Client: My target is an AAA+ ATPase domain-containing protein from Pseudomonas: MTTKPQYTLETRVGECHEHGRFADNLVQLFGADPVWFGCPRCHFDARYSTDFDLRSKAVHLHRDRKLNEYLLDSGIPDRFMGCTFGNWEASMPDQVRAHAACEGFVAAFDENYAVGRSVMLLGTVGTGKTHLATAVLQRAIREHGHSGLRGLYATAGSIIRDVKATFGNRGRTEADVYADLIRPDLLVIDEVGVQHGTDFERQVLFEVINGRYEKIRPTLVVSNLGVTELRQCLGDRAVDRLRDKGGLVVLFRWASARGAA

My starting binder is this nanobody: QLQLVESGGGLVQPGGSLRLSCEASGFISNIIAIGWYRQAPGKQRELVAFISSNGTPHYADSVKGRFTISRDNAKNTVYLQMNSLRPEDTAIYYCAALEYVPGGVGEYWGKGTPVTVSS

This is the structural model for those sequences.
């Protein structure tokens, strides 16, 4: 009866910022590298809160308020804060497929995050790409924000402008701008391909995409371009980074809702 | 693997009602949408309704207000309640499920159940 010791190799006194001192355990499973378990109270609160979500209205209200603060920090424009999977209209098979691809990506976010799997939403204007992109980001924040996930929405144009604004600015460096774009667990880059297409603009976007790729962090790219044009805009290396580990390409090939009604 | 079996089709008069059932069997993981498509003779297959993994229903414009999709998770069954049927609703109705897989979406289709709306 000796199978229990394989979980705990060592014990120490840890300090949790939220819960104070605790007995921390060094655990190992199935030959993986040993890892310190961390604060048991943090693990219990996360698991216990999930178990009681249906029975505690006060807990739900407090979590919703806290997560709304995280959503404000994401940079999602007010216009898109109401975008959900539930209010995205799908009437054609290709629209159902696009909806399912995006919802599936965020439903399996832990698996996708582990390998840094990215997504490209490509197609003509008015097909609902930004709606689904912000729905993914909001759901990722709502489901994982209490576990430390941070998300960011930016347009390609705003990224380029932020880099340009560091020229002659002593308060914020170019490296600071890139770090802010690489650090989020999920980044949406919207409106890729509407820029002037200069070498500088391509280099800025490649630096962001490649830096996130090296940190194994997923990027969601939204563009009015097709795959071929996107490769011309971003370069082959950037697109290959986005496709790695089964990076998803979702094509939005239907008539614009704004013009077709 | 995953199998979808439709039932409940038949002949009905205009204005009548039918309830279609789609029973899913086999291993069901990562199903993110399930619903109904239809194909009339000489026409392309079109969406009728689907329900996403969070339970939200979606409908084609042509059936809104007349059709209701619902799901019974205990029975692994999806229903389509069709009311106020019209001759243009005549078609073979297919159940389909969409599974998220890394890099794409897998599709599973039933064999279809015919619905005829005729006086």
């Amino acid at each position: 009866m000796t199978t229990k010791p394989q979980y705990t190799l060592e014990t120490r006194v840890g300090e949790c910022h939220e819960h104070g001192r605790f007995a921390d355990n060094l655990v190992q499973l199935f030959g993986a590298d040993p890892v310190w378990f961390g604060c048991p109270r943090c693990h219990f609160d996360a698991r216990y809160s999930t178990d009681f979500d249906l029975r505690s209205k006060a807990v739900h209200l407090h979590r919703d308020r806290k997560l709304n603060e995280y959503l404000l920090d994401s940079g999602i424009p007010d216009r898109f804060m109401g975008c959900t999977f539930g209010n995205w209209e799908a009437s054609m098979p290709d629209q159902v497929r696009a909806h399912a691809a995006c919802e599936g990506f965020v439903a399996a976010f832990d698996e996708n995050y582990a390998v840094g799997r990215s997504v490209m939403l490509l197609g003509t204007v008015g097909t609902g790409k930004t709606h689904l992109a912000t729905a993914v980001l909001q759901r990722a924040i709502r489901e994982h924000g209490h576990s430390g996930l941070r998300g960011l929405y930016a347009t390609a144009g705003s990224i380029i402008r932020d880099v340009k604004a560091t020229f002659g600015n002593r308060g914020r460096t170019e490296a600071d701008v890139y770090a802010d774009l690489i650090r989020p667990d999920l980044l949406v880059i919207d409106e890729v391909g509407v820029q002037h297409g200069t070498d500088f603009e391509r280099q800025v976007l490649f630096e962001v995409i490649n830096g996130r790729y090296e940190k194994i962090r997923p990027t969601l790219v939204v563009s009015n371009l097709g795959v071929t044009e996107l490769r011309q805009c971003l370069g082959d290396r950037a697109v290959d980074r986005l496709r790695d580990k089964g990076g998803l390409v979702v094509l939005f090939r239907w008539a614009s809702a704004r013009g077709a009604a | 693997q995953l199998q979808l079996v439709e039932s409940g089709g038949g002949l009905v008069q205009p204005g009548g009602s039918l309830r279609l059932s789609c029973e899913a069997s086999g291993f069901i993981s990562n199903i993110i949408a399930i619903g109904w498509y239809r194909q009339a003779p000489g026409k392309q297959r079109e969406l009728v309704a689907f329900i996403s993994s969070n339970g939200t229903p979606h409908y084609a414009d042509s059936v809104k207000g007349r059709f209701t999709i619902s799901r019974d998770n205990a029975k692994n069954t999806v229903y389509l309640q069709m009311n106020s049927l019209r001759p243009e609703d005549t078609a073979i109705y297919y159940c389909a499920a969409l599974e998220y897989v890394p890099g794409g979406v897998g599709e599973y289709w039933g064999k279809g159940t015919p619905v005829t709306v005729s006086s």

Where do they meet?

Consultant: Mainly along the target helix from P93 to N112, numbering each chain sequentially rather than by an antibody scheme. The binder's I32, L47, F50, L98 and V105 cover a nonpolar patch formed by target V96, A100, A101 and G104. Binder Y100 hydrogen-bonds to target N112, and binder E107 forms a salt bridge with target R97. All structures and binding effects here are computed, not measured.

Client: So if I introduce V105→L, does binding go down?

Consultant: No, predicted binding goes up sharply. In CDR3, valine touches only target A101. Leucine also reaches R97 and A100, and binder L98 gains contact with R97. The extra carbon probably fills space beside the small alanines. This becomes the running best.

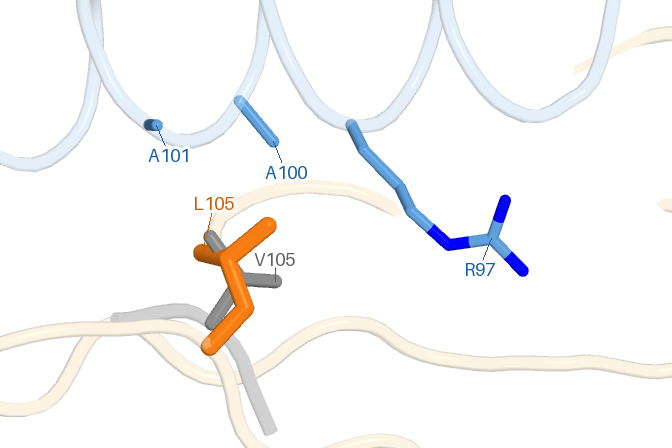
V105→L beside target R97, A100 and A101, with the old side chain gray, the new one orange and target residues blue. Only one of the repeated predictions is pictured each time, with dashes for its possible hydrogen bonds; only those that persist from model to model count as bonds in the text.

Client: With F50→L + H58→I, does the binder become less sticky?

Consultant: Yes, it is predicted to be far less sticky, so neither change stays. In CDR2, F50 rests against target A90, V96 and H99, and H58 against G86. The variant has no reliable placement. Losing both rings may leave that surface poorly covered, but I cannot separate their effects.

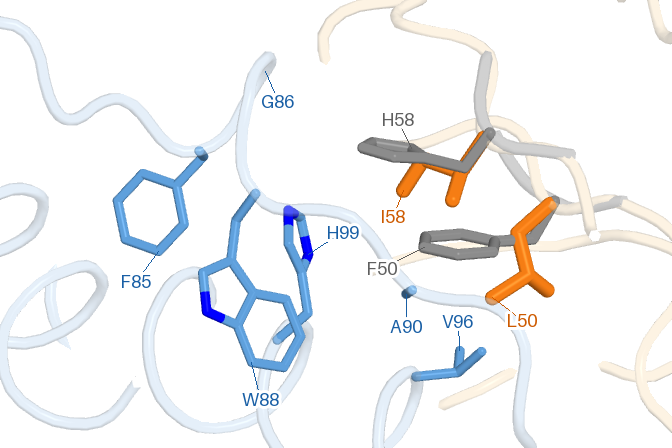
F50→L + H58→I overlaid on the earlier pose, near target G86, A90, V96 and H99.

Client: Briefly: P102→Y and binding?

Consultant: It greatly impairs predicted binding, so proline stays. This CDR3 residue lies against target R117, and with tyrosine the binding arrangement becomes uncertain. Proline restricts the backbone and may hold the loop in a shape that tyrosine cannot maintain.

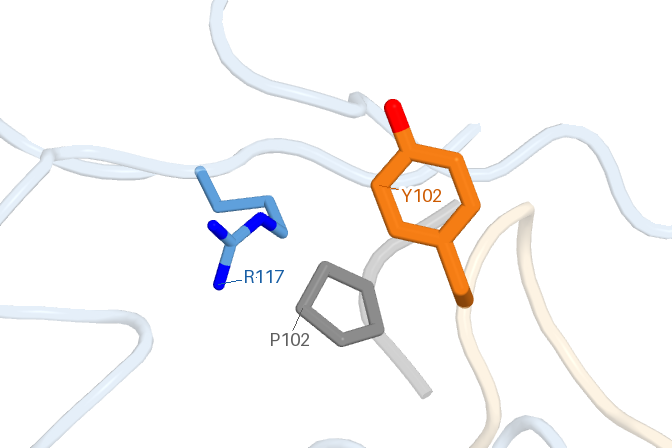
P102→Y overlaid on the earlier pose, beside target R117.

Client: Should I expect T56→I to leave binding intact, or change it?

Consultant: Expect it to stay about the same. This CDR2 threonine grazes target G86, while isoleucine sits more fully against it. Extra contact with a loop glycine apparently offers little, and the running best keeps T56.

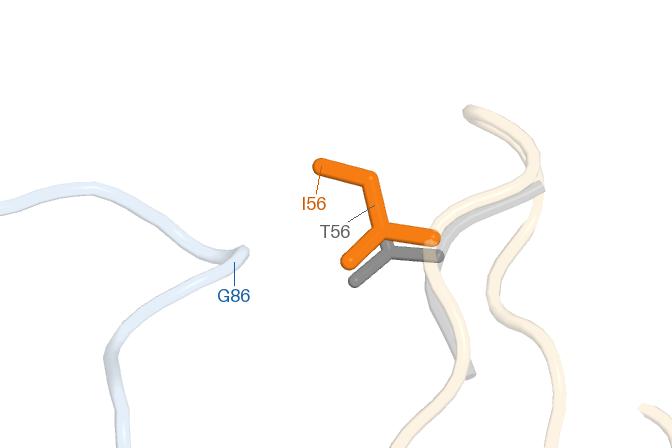
T56→I beside target G86.

Client: Does G103→L reduce the binder's affinity?

Consultant: Yes, it reduces predicted affinity severely, so glycine stays. In CDR3, G103 makes a backbone-to-backbone hydrogen bond with target G246, whereas the leucine variant cannot be placed with confidence. That close approach may depend on glycine's small size or unusual backbone freedom.

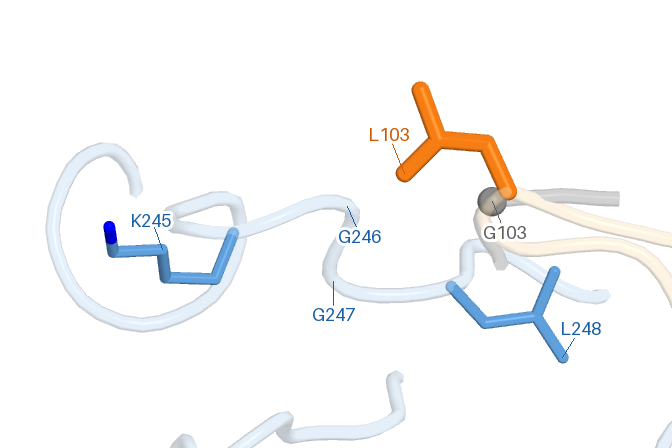
G103→L overlaid on the earlier pose, near target K245, G246, G247 and L248.

Client: Can you tell me whether H58→Y improves or worsens binding?

Consultant: It worsens modelled binding greatly, and H58 remains. Histidine contacts target G86, but tyrosine leaves no trustworthy arrangement to inspect. Its longer, rigid side chain may be hard to fit beside that target loop.

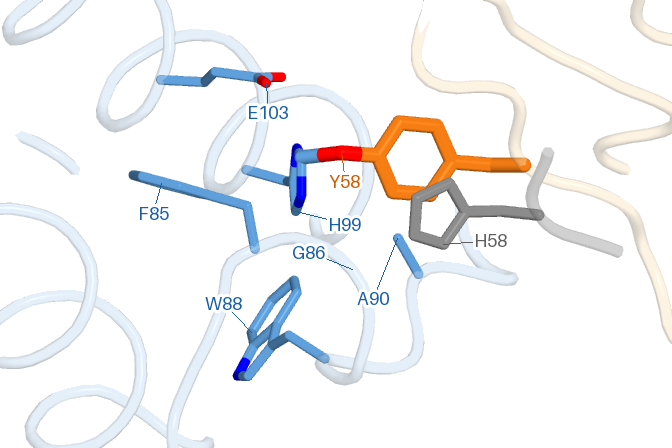
H58→Y near target F85, G86, W88, A90 and H99.

Client: If I introduce N30→R, does binding go down?

Consultant: No, predicted binding goes up, and R30 joins the running best. The CDR1 asparagine has no consistent target contact, while arginine just reaches target E111. Binder N54 also gains a hydrogen bond to target E103. A long, positive side chain plausibly suits the acidic E111, although the direct contact is light.

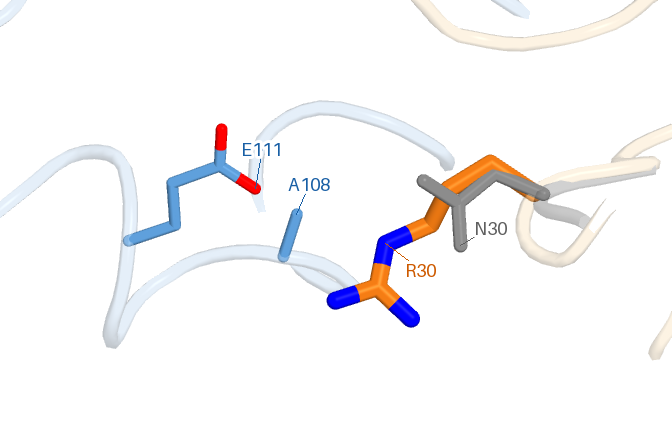
N30→R near target A108 and E111.

Client: With L98→W, does the binder become less sticky?

Consultant: Yes, much less sticky in the prediction, so leucine stays. From CDR3, it lies against target V96, R97 and A100. With tryptophan, no dependable binding position emerges. The double ring is probably too bulky this close to the helix.

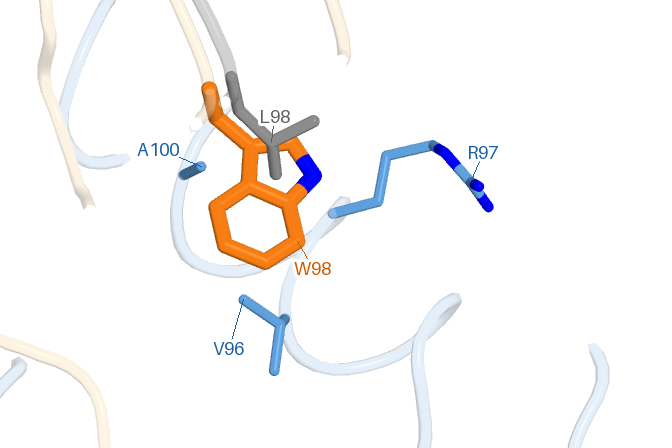
L98→W beside target V96, R97 and A100.

Client: Briefly: A33→Y and binding?

Consultant: It strongly impairs computed binding, so alanine stays. This CDR1 residue only brushes target A100, while tyrosine presses against both V96 and A100. However, binder N54 loses its hydrogen bond to target E103, and binder T56 loses contact with target G86. The ring may wedge CDR2 away, so a local gain can cost contacts elsewhere.

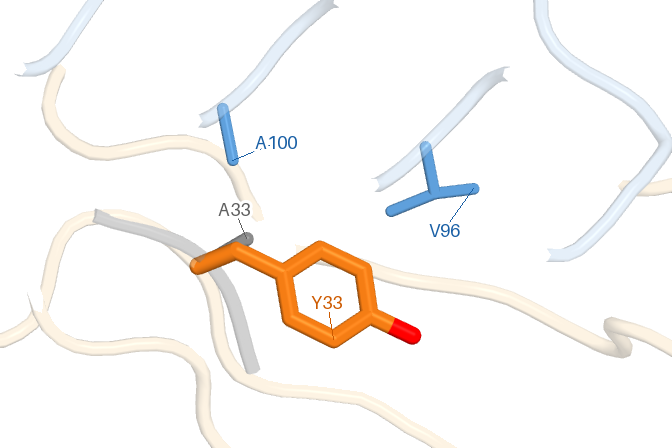
A33→Y beside target V96 and A100.

Client: Should I expect H58→K to leave binding intact, or change it?

Consultant: Expect it to remain roughly intact. In the running best, histidine now lies against target A90 and H99. Lysine instead hydrogen-bonds to the backbone of target F85, G86 and W88. Its flexible chain may fit where tyrosine's ring does not, trading one set of contacts for another. With no clear gain, H58 stays.

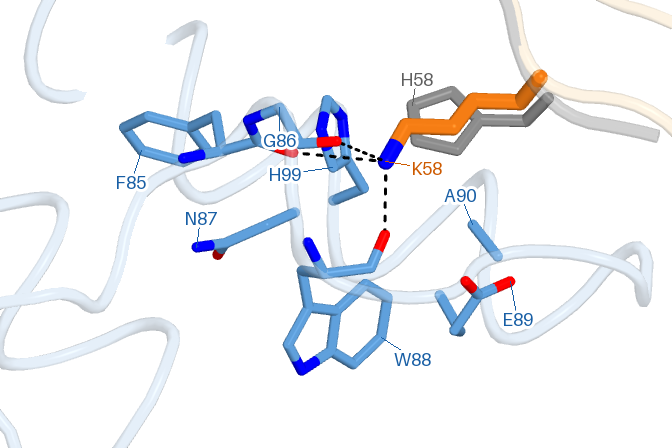
H58→K near target F85, G86, W88, A90 and H99.

Client: Does S53→K + E107→D reduce affinity?

Consultant: No, it raises predicted affinity, and both changes enter the running best. In CDR2, residue 53 skims target E103 before and after. In CDR3, aspartate keeps the salt bridge to target R97. Elsewhere, binder T56 gains contact with target H99 and binder H58 hydrogen-bonds to it, while binder L98 loses target V96. Lysine may add attraction to E103, or the shorter acid may shift the fit, but this step isolates neither.

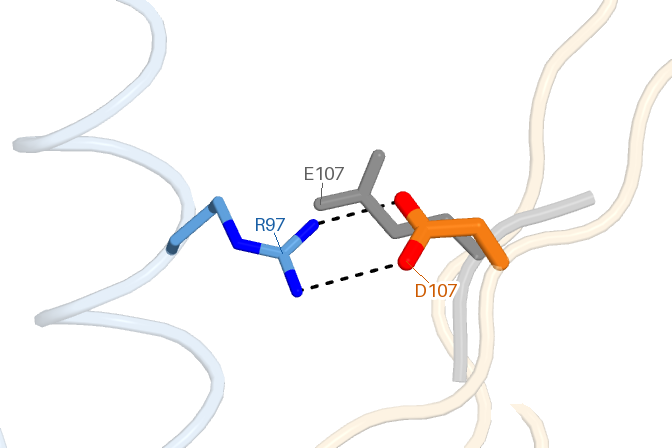
E107→D beside target R97.

Client: Does T56→I + D107→E improve or worsen binding?

Consultant: Neither; the prediction looks neutral, and the running best stands. Isoleucine keeps threonine's contacts with target G86 and H99 and adds F85, while either acid pairs with target R97. Since T56→I alone is also neutral in the earlier step, the acid's length probably matters little.

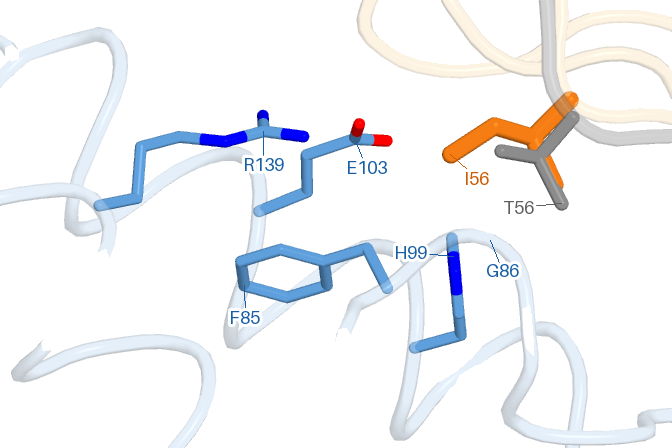
T56→I near target F85, G86 and H99.

Client: If I introduce S52→Y + L105→W, does binding go down?

Consultant: Yes, predicted binding drops steeply, and neither change is kept. In CDR2, S52 hydrogen-bonds to target E103, while binder L105 covers target R97, A100 and A101. The variant's position on the target is unresolved. Either large aromatic could crowd the helix, so leucine's advantage over valine need not extend to tryptophan.

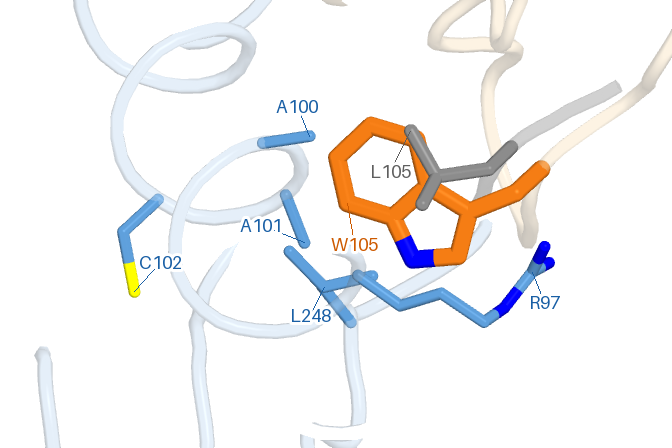
L105→W overlaid on the earlier pose, near target R97, A100, A101 and L248.

Client: With I32→N + D107→W, does the binder become less sticky?

Consultant: Yes, it is predicted to be far less sticky, so both are set aside. In CDR1, I32 covers target A100, E103 and G104, while binder D107 pairs with target R97. No convincing complex emerges for the variant. It makes a nonpolar contact polar and removes the salt bridge's negative charge, and either could be responsible.

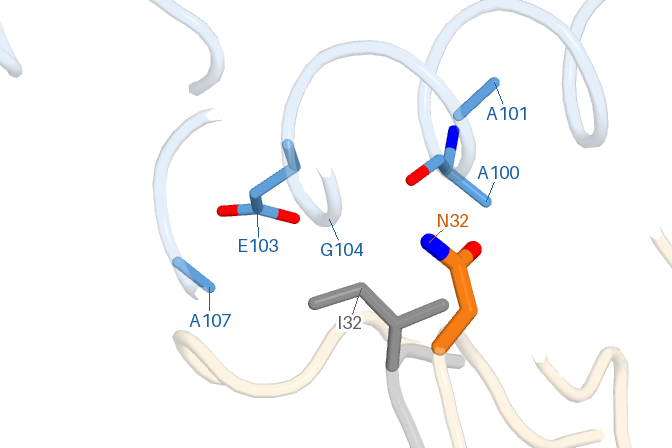
I32→N overlaid on the earlier pose, near target A100, E103 and G104.

Client: Briefly: S52→T + D107→E and binding?

Consultant: The pair greatly impairs modelled binding and is not kept. Threonine contacts target H99 in place of serine's hydrogen bond to E103, while the salt bridge to target R97 survives. Binder N54, T56 and H58 lose packing against target E103, H99 and V96, respectively, although binder L98 gains V96 and A100. Because D107→E is tolerated alongside T56→I, I suspect threonine's extra methyl disturbs CDR2, though that change is not tested alone.

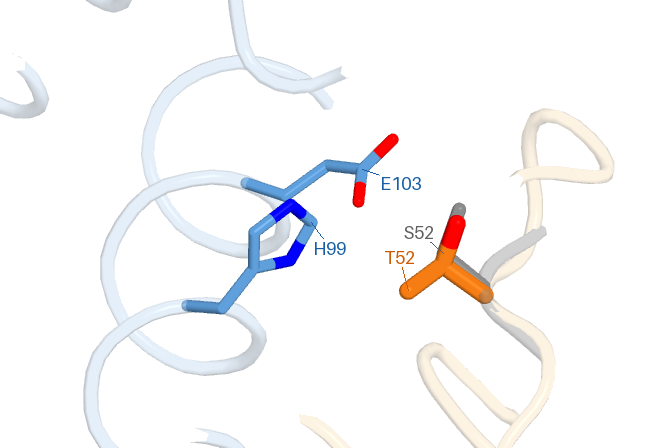
S52→T beside target H99 and E103.

Client: Which design comes out best overall?

Consultant: The one carrying N30→R + S53→K + V105→L + E107→D. It has a confidently modelled interface and is predicted to bind far better than the start.

Its sequence is: QLQLVESGGGLVQPGGSLRLSCEASGFISRIIAIGWYRQAPGKQRELVAFISKNGTPHYADSVKGRFTISRDNAKNTVYLQMNSLRPEDTAIYYCAALEYVPGGLGDYWGKGTPVTVSS

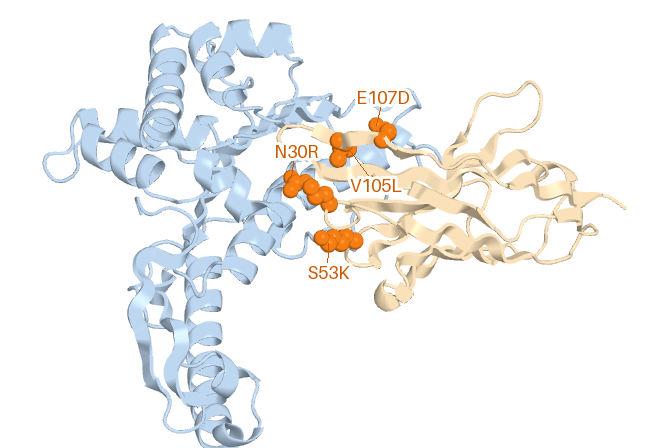
The whole final complex, with the target pale blue, the binder pale orange and side chains that differ from the start as orange spheres.

Client: What does this target want from a binder?

Consultant: The predictions favor medium-sized nonpolar side chains against its helix: binder I32, L98 and especially L105, with Y37, L47 and F50 covering the end around target P93 and V96. Binder Y100 lies over target G104, F105 and A108 and hydrogen-bonds to N112.

Around that core, they favor complementary polar groups. Binder R30 forms a salt bridge with target E111 in the final complex, either acid at binder 107 pairs with target R97, and binder S52 and N54 hydrogen-bond to target E103, with K53 nearby. Binder position 56 accepts threonine or isoleucine, and 58 accepts histidine or lysine.

They also favor keeping P102 and G103 in CDR3 and avoiding large aromatics at binder positions 33, 58 and 98. Replacing binder I32, F50 or S52 looks risky too, although that evidence comes only from paired changes.